Designing a helical minibinder against a restriction endonuclease S subunit

The chemical problem at this site is to cover a greasy patch that has charges set in and around it. The target, restriction endonuclease subunit S from Bacteroidales (possibly a single domain of it), presents leucine, isoleucine and methionine on its helices, next to arginine, lysine, glutamate and some polar loops. A binder must bury the hydrocarbon without stranding the polar groups.

Target sequence: IETVISSQKPNTLIKNCLECNSSTLQESQVAETGTFSVYGATGISGYTETADINGESILIIKDGSSVGIVKFVTGEYSYIGTLNSLIAKDGYCLKYIYFALQRFSFEPYKTGMAIPHIYFKDYGKAKIYCPSLSLQTLIAQKLSLIENKMEVEKRIILCYQLQKSYLLSRMFI

Starting binder, 63 residues: SKEQEELFKELQEFRKDLKNKNEKAIAERGLKIVRKLMGEDLPDDIAIEILLLLIAYFKKAFN

Backbone model:
């Protein structure tokens, strides 16, 4: 199906629509509490008193078994050095690129035998499909509505499951 | 709204189509969803690109 449906050529180099930033922060340097969240490969790794980023970015895992996984983040935060922060250049919608990168395959750009790595200098030469900015913005808006609805439902289901487990545990203690 | 609730029901069926790897249903229902989101006048080639984004999102969101 993907082969049959795939009909459009990618038209935009990733390096032409994104800027890539690095961090030297290690997990050993983050606290269990603090003012700003620190993102790592599996979510929030801890907290710090300085924020490396104020605003939206895409955090991408560049080292480890999960390279290429992307997360869209806003607010004030920092991130661990196994991630990169990607910021949209003028003329591009970051949230659109976030969804486009979820379709993009990083497998050809993986290096390393025991621990996989990807480098922006390598995958930045690859192309993704970027329509007009107005269409990028509209696509991002509509996909974000779906994303938000799915996340709310996931939370409701989790809350129901936790409530059921709690009630059952009280009935049998 | 009622329109959003109907769209959401179609999304649930689309998720089932993806899990069942029902290629015909993925394409047909997927394009219907895309056109409800983006407009009925959307060119077919653009609708297909958006469908591919939607498919990728749901495949990643389940892992």
């Amino acid at each position: 199906i993907e082969t049959v449906i795939s009909s459009q050529k990618p038209n935009t180099l990733i390096k032409n629509c994104l800027e890539c930033n690095s961090s030297t922060l290690q997990e050993s340097q983050v606290a269990e509490t603090g003012t700003f969240s620190v993102y790592g490969a599996t979510g929030i790794s801890g907290y710090t008193e300085t924020a490396d980023i104020n605003g939206e970015s895409i955090l991408i895992i560049k080292d480890g078994s999960s390279v290429g996984i992307v997360k869209f983040v806003t607010g004030e935060y920092s991130y661990i050095g196994t991630l990169n922060s990607l910021i949209a250049k003028d003329g591009y919608c970051l949230k659109y690129i976030y969804f486009a990168l979820q379709r993009f395959s990083f497998e050809p750009y993986k290096t390393g035998m025991a621990i996989p790595h990807i480098y922006f200098k390598d995958y930045g030469k690859a192309k993704i499909y970027c329509p007009s900015l107005s269409l990028q913005t509209l696509i991002a808006q509509k996909l974000s509505l779906i994303e938000n609805k799915m996340e709310v439902e996931k939370r409701i289901i989790l809350c129901y499951q936790l409530q059921k487990s709690y009630l059952l545990s009280r009935m049998f203690i | 709204s009622k329109e959003q609730e109907e769209l959401f029901k179609e999304l649930q069926e689309f998720r089932k189509d993806l899990k069942n790897k029902n290629e015909k249903a993925i394409a047909e229902r997927g394009l219907k969803i895309v056109r409800k989101l983006m407009g009925e006048d959307l060119p077919d080639d653009i609708a297909i690109e958006i469908l591919l984004l939607l498919i990728a999102y749901f495949k990643k969101a389940f892992n």

The binder has three helices. The first lies against target I146, M150 and E153, the second reaches L138, I139 and K142, and the third runs from the target's Q8 loop past R103 to E147. All structures and outcomes here are computed, with effects on binding judged from modelled interfaces rather than measured. Each round makes one mutation in the parent, the best design so far.

1. Binder A56->M lengthens a small helix 3 side chain that rests against target R103. The mutant is far less likely to bind, by the model, and is dropped. No reliable pose emerges, so there are no new contacts to inspect, but the helix probably sits too close to the arginine to fit a methionine.

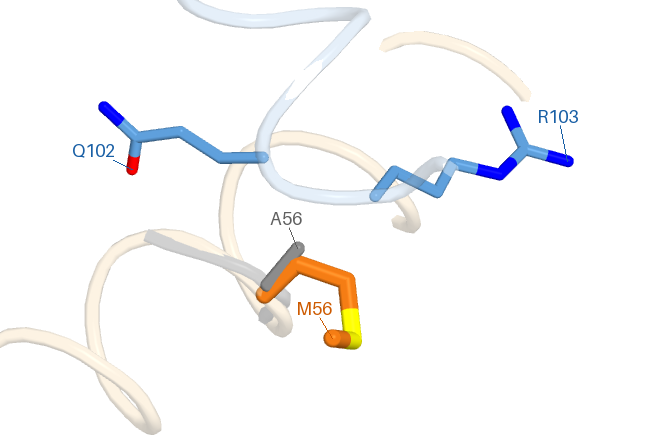
Binder A56->M near target Q102 and R103, with the old side chain in gray, the new one in orange and target residues in blue. Dashes in these pictures mark polar contacts in a single prediction; a bond that most other predictions lack is treated as absent in the text.

2. Next is E49->S, also in helix 3. The binder's glutamate forms a salt bridge with target R103, hydrogen-bonds to the backbone of Q8, and packs against Q8 and Y129. The mutant ranks far lower and is discarded. Serine keeps only the packing on Q8, and binder K59 loses its salt bridge to target E2. A short, neutral side chain presumably cannot stand in for the carboxylate.

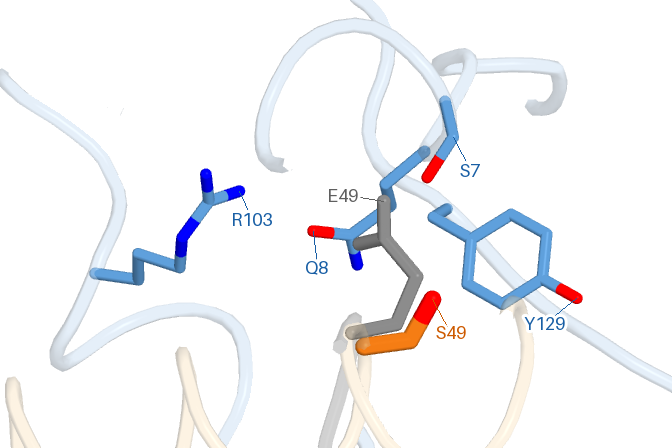
Binder E49->S with target S7, Q8, R103 and Y129.

3. M38->G removes a helix 2 side chain that lies across target L138, I139 and K142. This is predicted to destabilize the complex severely, so methionine stays. The model cannot place the mutant with confidence. Glycine likely costs twice, uncovering a hydrophobic patch and loosening the binder's helix.

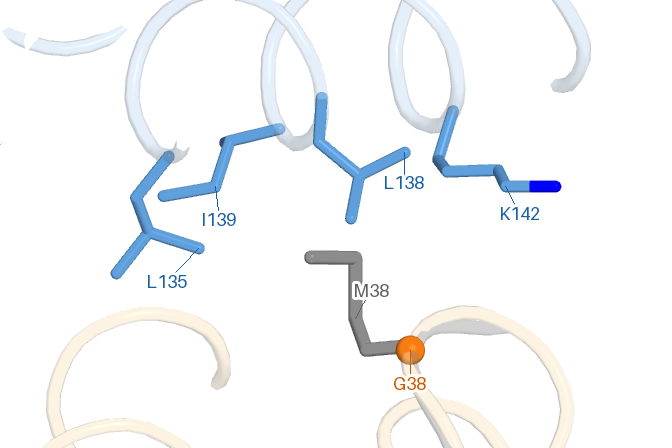
Binder M38->G, overlaid on the earlier design's pose, with target L135, L138, I139 and K142.

4. L52->P replaces a leucine in the middle of helix 3 that touches target I5 and R103. The design ranks much lower and is set aside. It has no convincing docked position. Proline lacks the amide hydrogen that a helix needs, and probably distorts the segment carrying much of the interface.

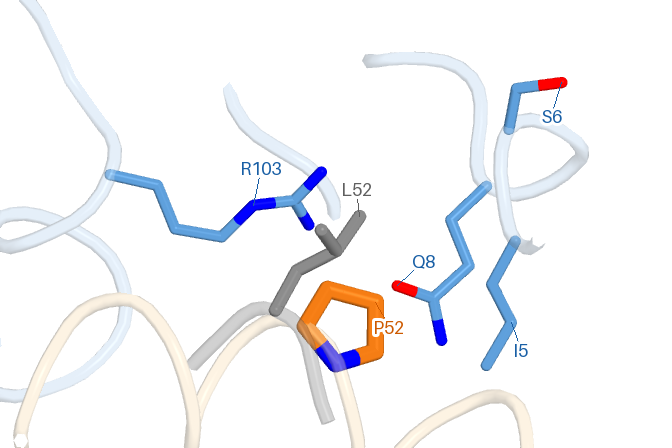
Binder L52->P with target I5, S6, Q8 and R103.

5. I50->L exchanges isomers where binder helix 3 meets target I139. By the model, binding becomes far less likely, and isoleucine is retained. Leucine still touches I139, but binder I48, E49 and K59 lose their respective contacts with target I5, the Q8 backbone and E2. Moving the branch point may shift the helix enough to loosen its hold on the target's N-terminal stretch.

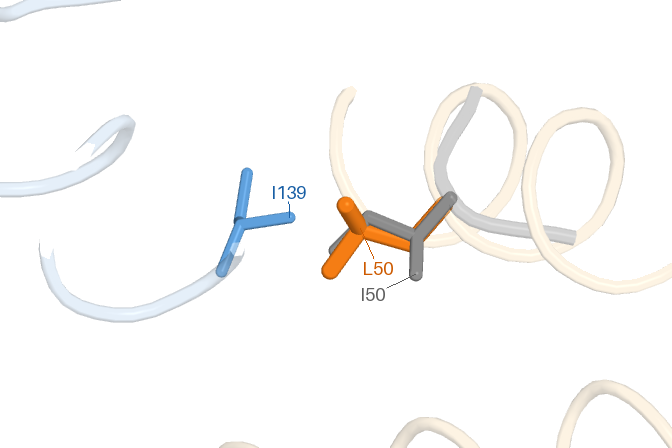
Binder I50->L beside target I139.

6. A56->N puts a polar amide in place of the binder methyl group that contacts target R103. The mutation is predicted to be strongly destabilizing to the complex and is not kept. As with methionine, no trustworthy pose results. The two replacements differ in polarity but are both larger than alanine, which suggests a shortage of room.

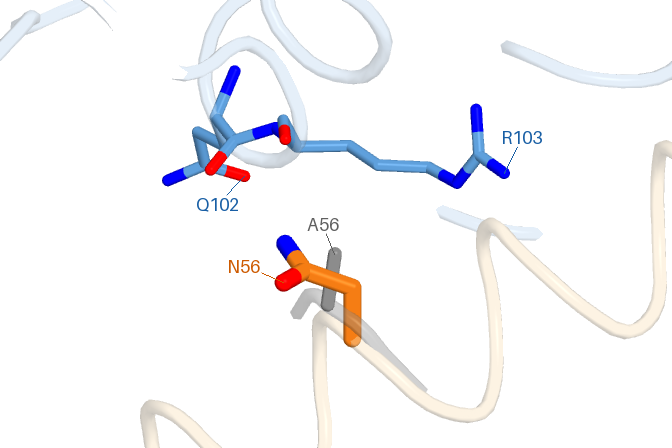
Binder A56->N with target Q102 and R103.

7. E49->T tries a branched hydroxyl side chain in place of the glutamate that links target R103, Q8 and Y129. It ranks far below the parent, which stands. Threonine hydrogen-bonds to Q8 and packs on Y129, but the R103 salt bridge is gone, as is the one from binder K59 to target E2. Neutral contacts apparently do not make up for the missing charge.

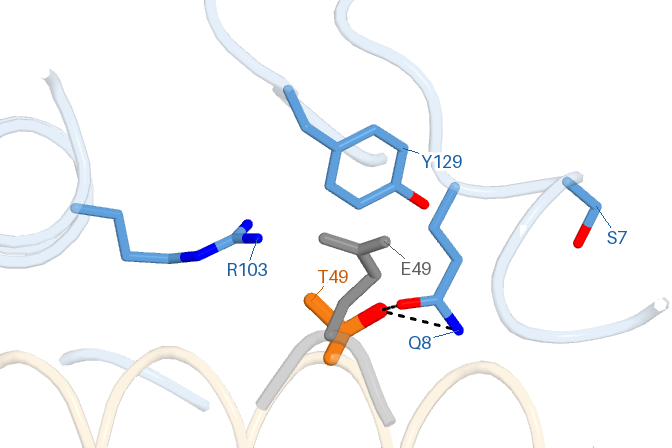
Binder E49->T with target S7, Q8, R103 and Y129.

8. E49->K reverses the charge of the binder residue paired with target R103. The model finds this mutant much less likely to bind, and the glutamate remains. No dependable pose is found, plausibly because an attraction to the arginine has become a repulsion.

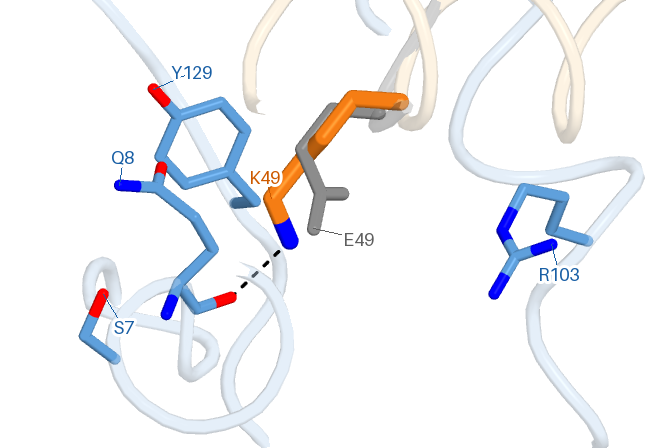
Binder E49->K with target S7, Q8, R103 and Y129.

9. L37->I alters a helix 2 leucine that contacts target K142 and I146. The mutation is predicted to stabilize the complex, and this design becomes the parent. In this model isoleucine touches only K142, so the contacts do not explain the gain. Its branched shape may simply seat better against the hydrocarbon stem of the lysine.

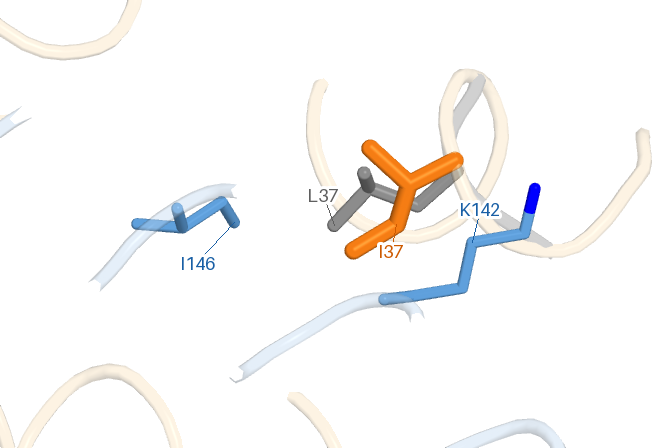
Binder L37->I with target K142 and I146.

10. L54->V shortens a helix 3 side chain that, in the current parent, leans on target I146. The mutant ranks far lower and goes no further. Its placement on the target is uncertain. Valine has less reach and is less comfortable in a helix, and either could undermine the packing.

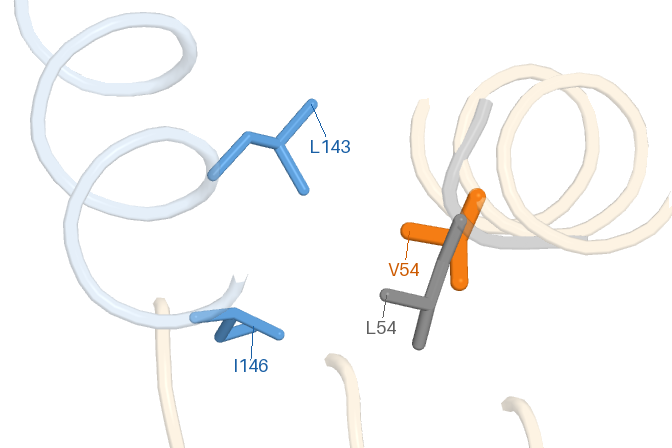
Binder L54->V with target L143 and I146.

11. D45->A removes a helix 3 carboxylate that now forms a salt bridge with target K9. The ranking is essentially unchanged, so the parent keeps its aspartate. Alanine packs on target Q8, while binder L11 picks up target M150 and binder R15 pairs with target E153. Either the K9 bridge is worth little, as is common for exposed ion pairs, or these gains offset it.

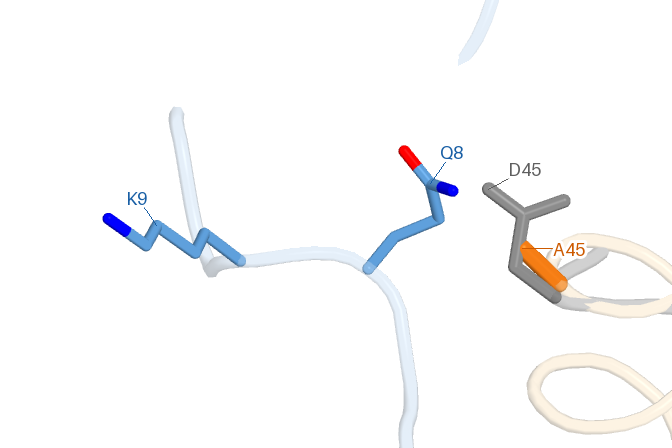
Binder D45->A with target Q8 and K9.

12. L52->F brings an aromatic ring to the binder position that touches target I5 and R103. The mutant is more likely to bind, by the model, and takes over as parent, carrying I37 with it. Phenylalanine contacts target S6 and R103. A flat ring can lie well against an arginine and, unlike proline, leaves the helical backbone intact, which may account for the gain.

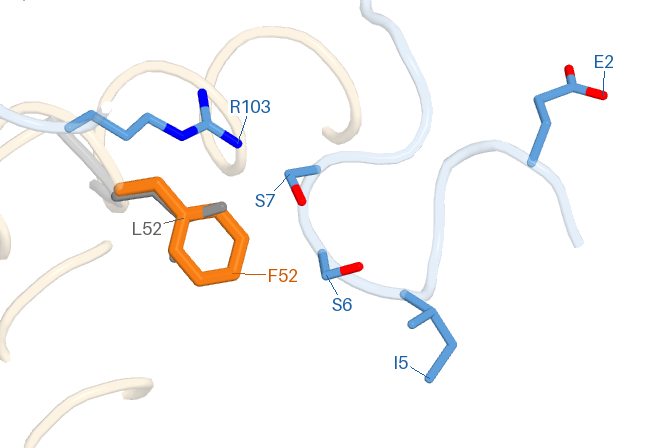
Binder L52->F with target E2, I5, S6, S7 and R103.

13. A61->Y enlarges a residue near the end of helix 3 that only grazes target K154. A large destabilization of the complex is predicted, and the mutation is rejected. Tyrosine makes hardly more contact with K154. Elsewhere, binder D45 and E49 move from target K9 toward Q8, and binder F8 loses target M150. The ring may disturb the binder's seating while burying little itself.

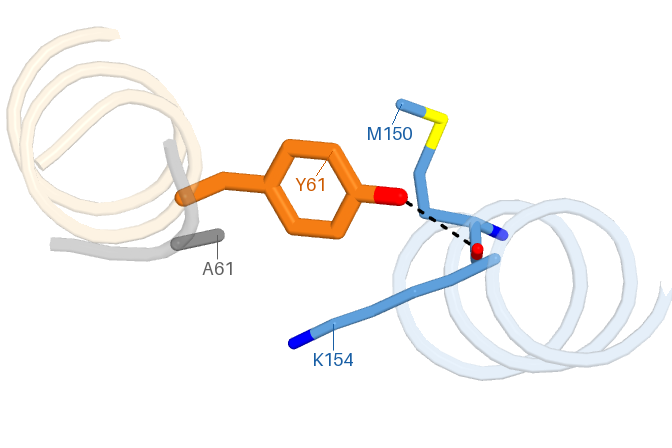
Binder A61->Y with target M150 and K154.

14. I37->M puts a flexible, unbranched side chain where the binder's isoleucine meets target K142. The design ranks lower, and isoleucine stays. Methionine reaches both K142 and I146, and binder R15 gains target M150, but binder F8 and F62 lose target E153 and M150, respectively. As with leucine, reaching I146 brings no evident advantage, so shape may matter more than length.

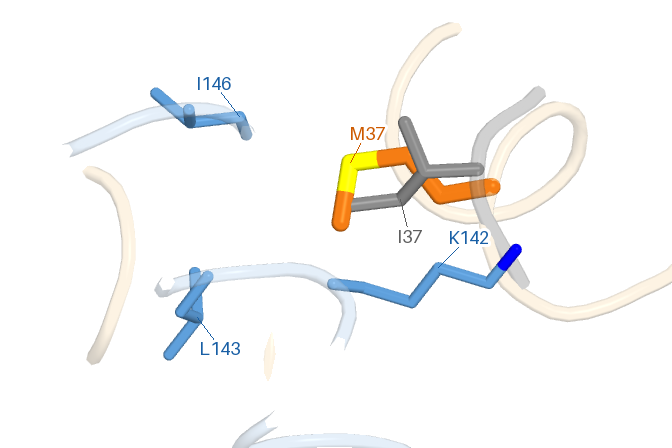
Binder I37->M with target K142, L143 and I146.

15. E49->L substitutes a hydrocarbon of similar size for the glutamate, which in this parent touches target K9 and Y129 and pairs with R103. Binding is much less likely, by the model, and the parent is unchanged. Leucine packs on Q8 and Y129 but offers R103 no counter-charge, and binder M38 and F52 lose target I139 and S6. Every replacement tried here lacks the negative charge, the likeliest common cause.

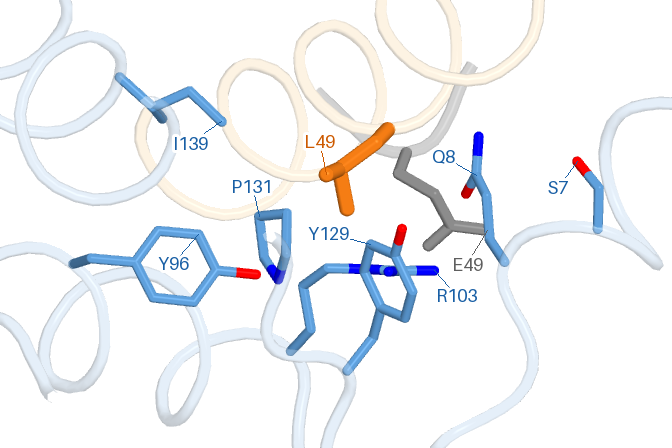
Binder E49->L with target S7, Q8, Y96, R103, Y129, P131 and I139.

16. K60->T trades a long, positive helix 3 side chain lying against target Q102 for a short, neutral one. The complex is predicted to be stabilized, and T60 joins I37 and F52 in the new parent. Threonine keeps the Q102 contact, while binder D45 gains a hydrogen bond to target Q8 and binder E49 leaves target K9. Removing a mobile positive charge near target R103 could help, though the contacts do not establish this.

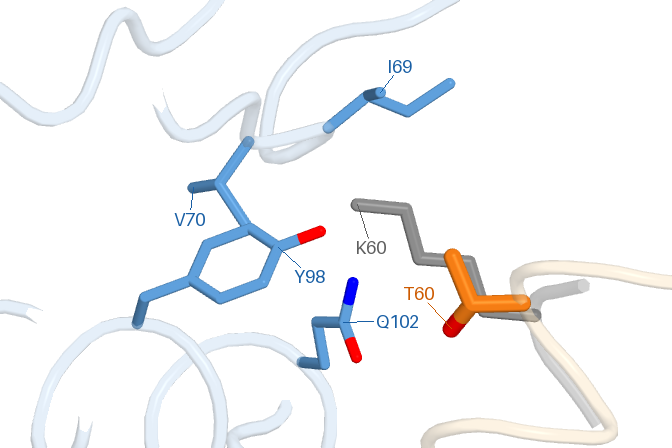
Binder K60->T with target I69, V70, Y98 and Q102.

17. A25->E adds a charge at a helix 2 position that has no persistent contact with the target. The mutant ranks far lower and is abandoned. Glutamate makes no steady contact either, yet binder L53, T60 and A61 lose target A100, Q102 and K154, while binder Q12 and L54 gain target M150 and L143. The effect looks indirect, perhaps through the packing of the binder's own helices.

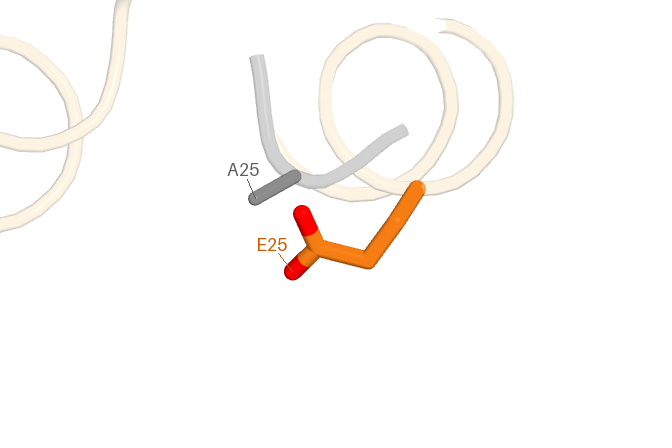
Binder A25->E, with no target residue near enough to show.

18. N22->D turns an amide into an acid in a binder loop that makes no lasting contact with the target. By the model, binding is about as likely as before, and the mutation is not carried forward. Aspartate also stays clear of the target, and its similar shape probably suits the loop equally well.

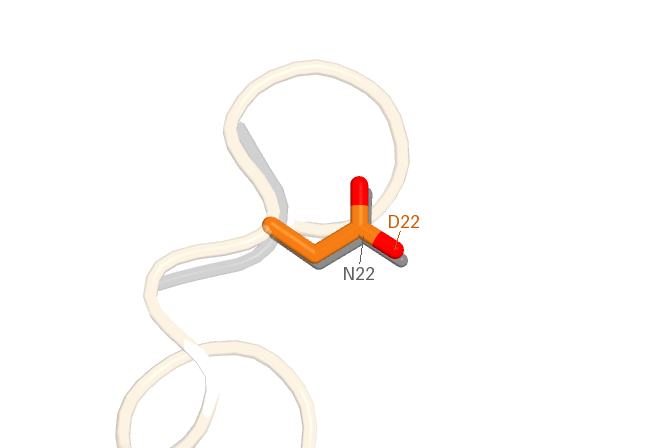
Binder N22->D, with no target residue in drawing range.

19. A61->R places a long, positive side chain on a binder residue whose backbone now hydrogen-bonds to target K154. It ranks below the parent, so alanine is kept. Arginine forms a hydrogen bond to target Y98 and a salt bridge with E151, but the K154 bond is lost, as is binder T60's contact with target Q102. Taken with tyrosine, this suggests that bulk here upsets the fit, even when it brings new polar bonds.

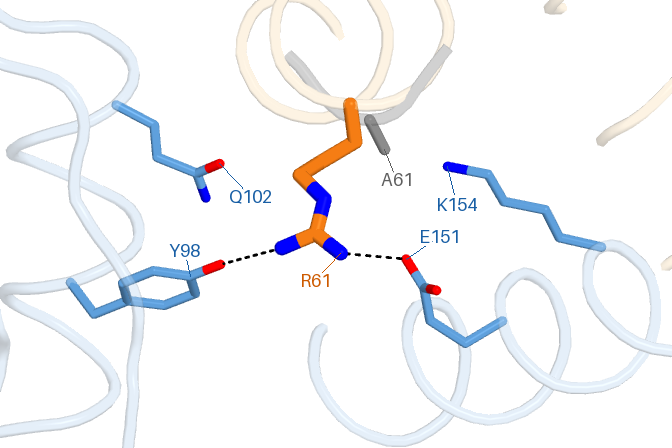
Binder A61->R with target Y98, Q102, E151 and K154.

The best design overall is the one from round 16, carrying L37->I, L52->F and K60->T. It ranks far higher than the start, and its interface is predicted with confidence.

Final binder: SKEQEELFKELQEFRKDLKNKNEKAIAERGLKIVRKIMGEDLPDDIAIEILFLLIAYFKTAFN

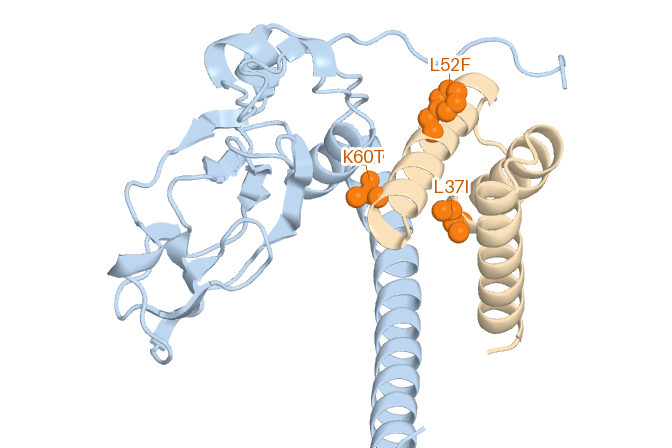
The final complex, with the target in pale blue, the binder in pale orange and the side chains that differ from the start as orange spheres.

The predictions favor a binder that covers the target's hydrophobic stripe with closely fitted side chains. That means methionine at binder 38 over target L138 and I139, isoleucine at 50 against I139, leucine at 54 against I146, and isoleucine at 37 beside K142 and, in the final model, I146. Binder F8, L11, L53, Y57, F58 and F62 extend the modelled packing, and Q12 and R15 engage target E153, although none of these was mutated.

Around target R103, the predictions favor glutamate at binder 49 to pair with the charge, phenylalanine at 52 to lie against the side chain, and alanine at 56 to leave it room. Near the end of that helix, they prefer threonine to lysine at 60 and a small residue at 61. Binder positions 22 and 45 tolerate the changes tried. The changes to avoid, by the model, are loss of the acid at 49, bulk at 56 or 61, trimming at 38 or 54, proline within helix 3, and glutamate at 25, even though that position lies away from the interface.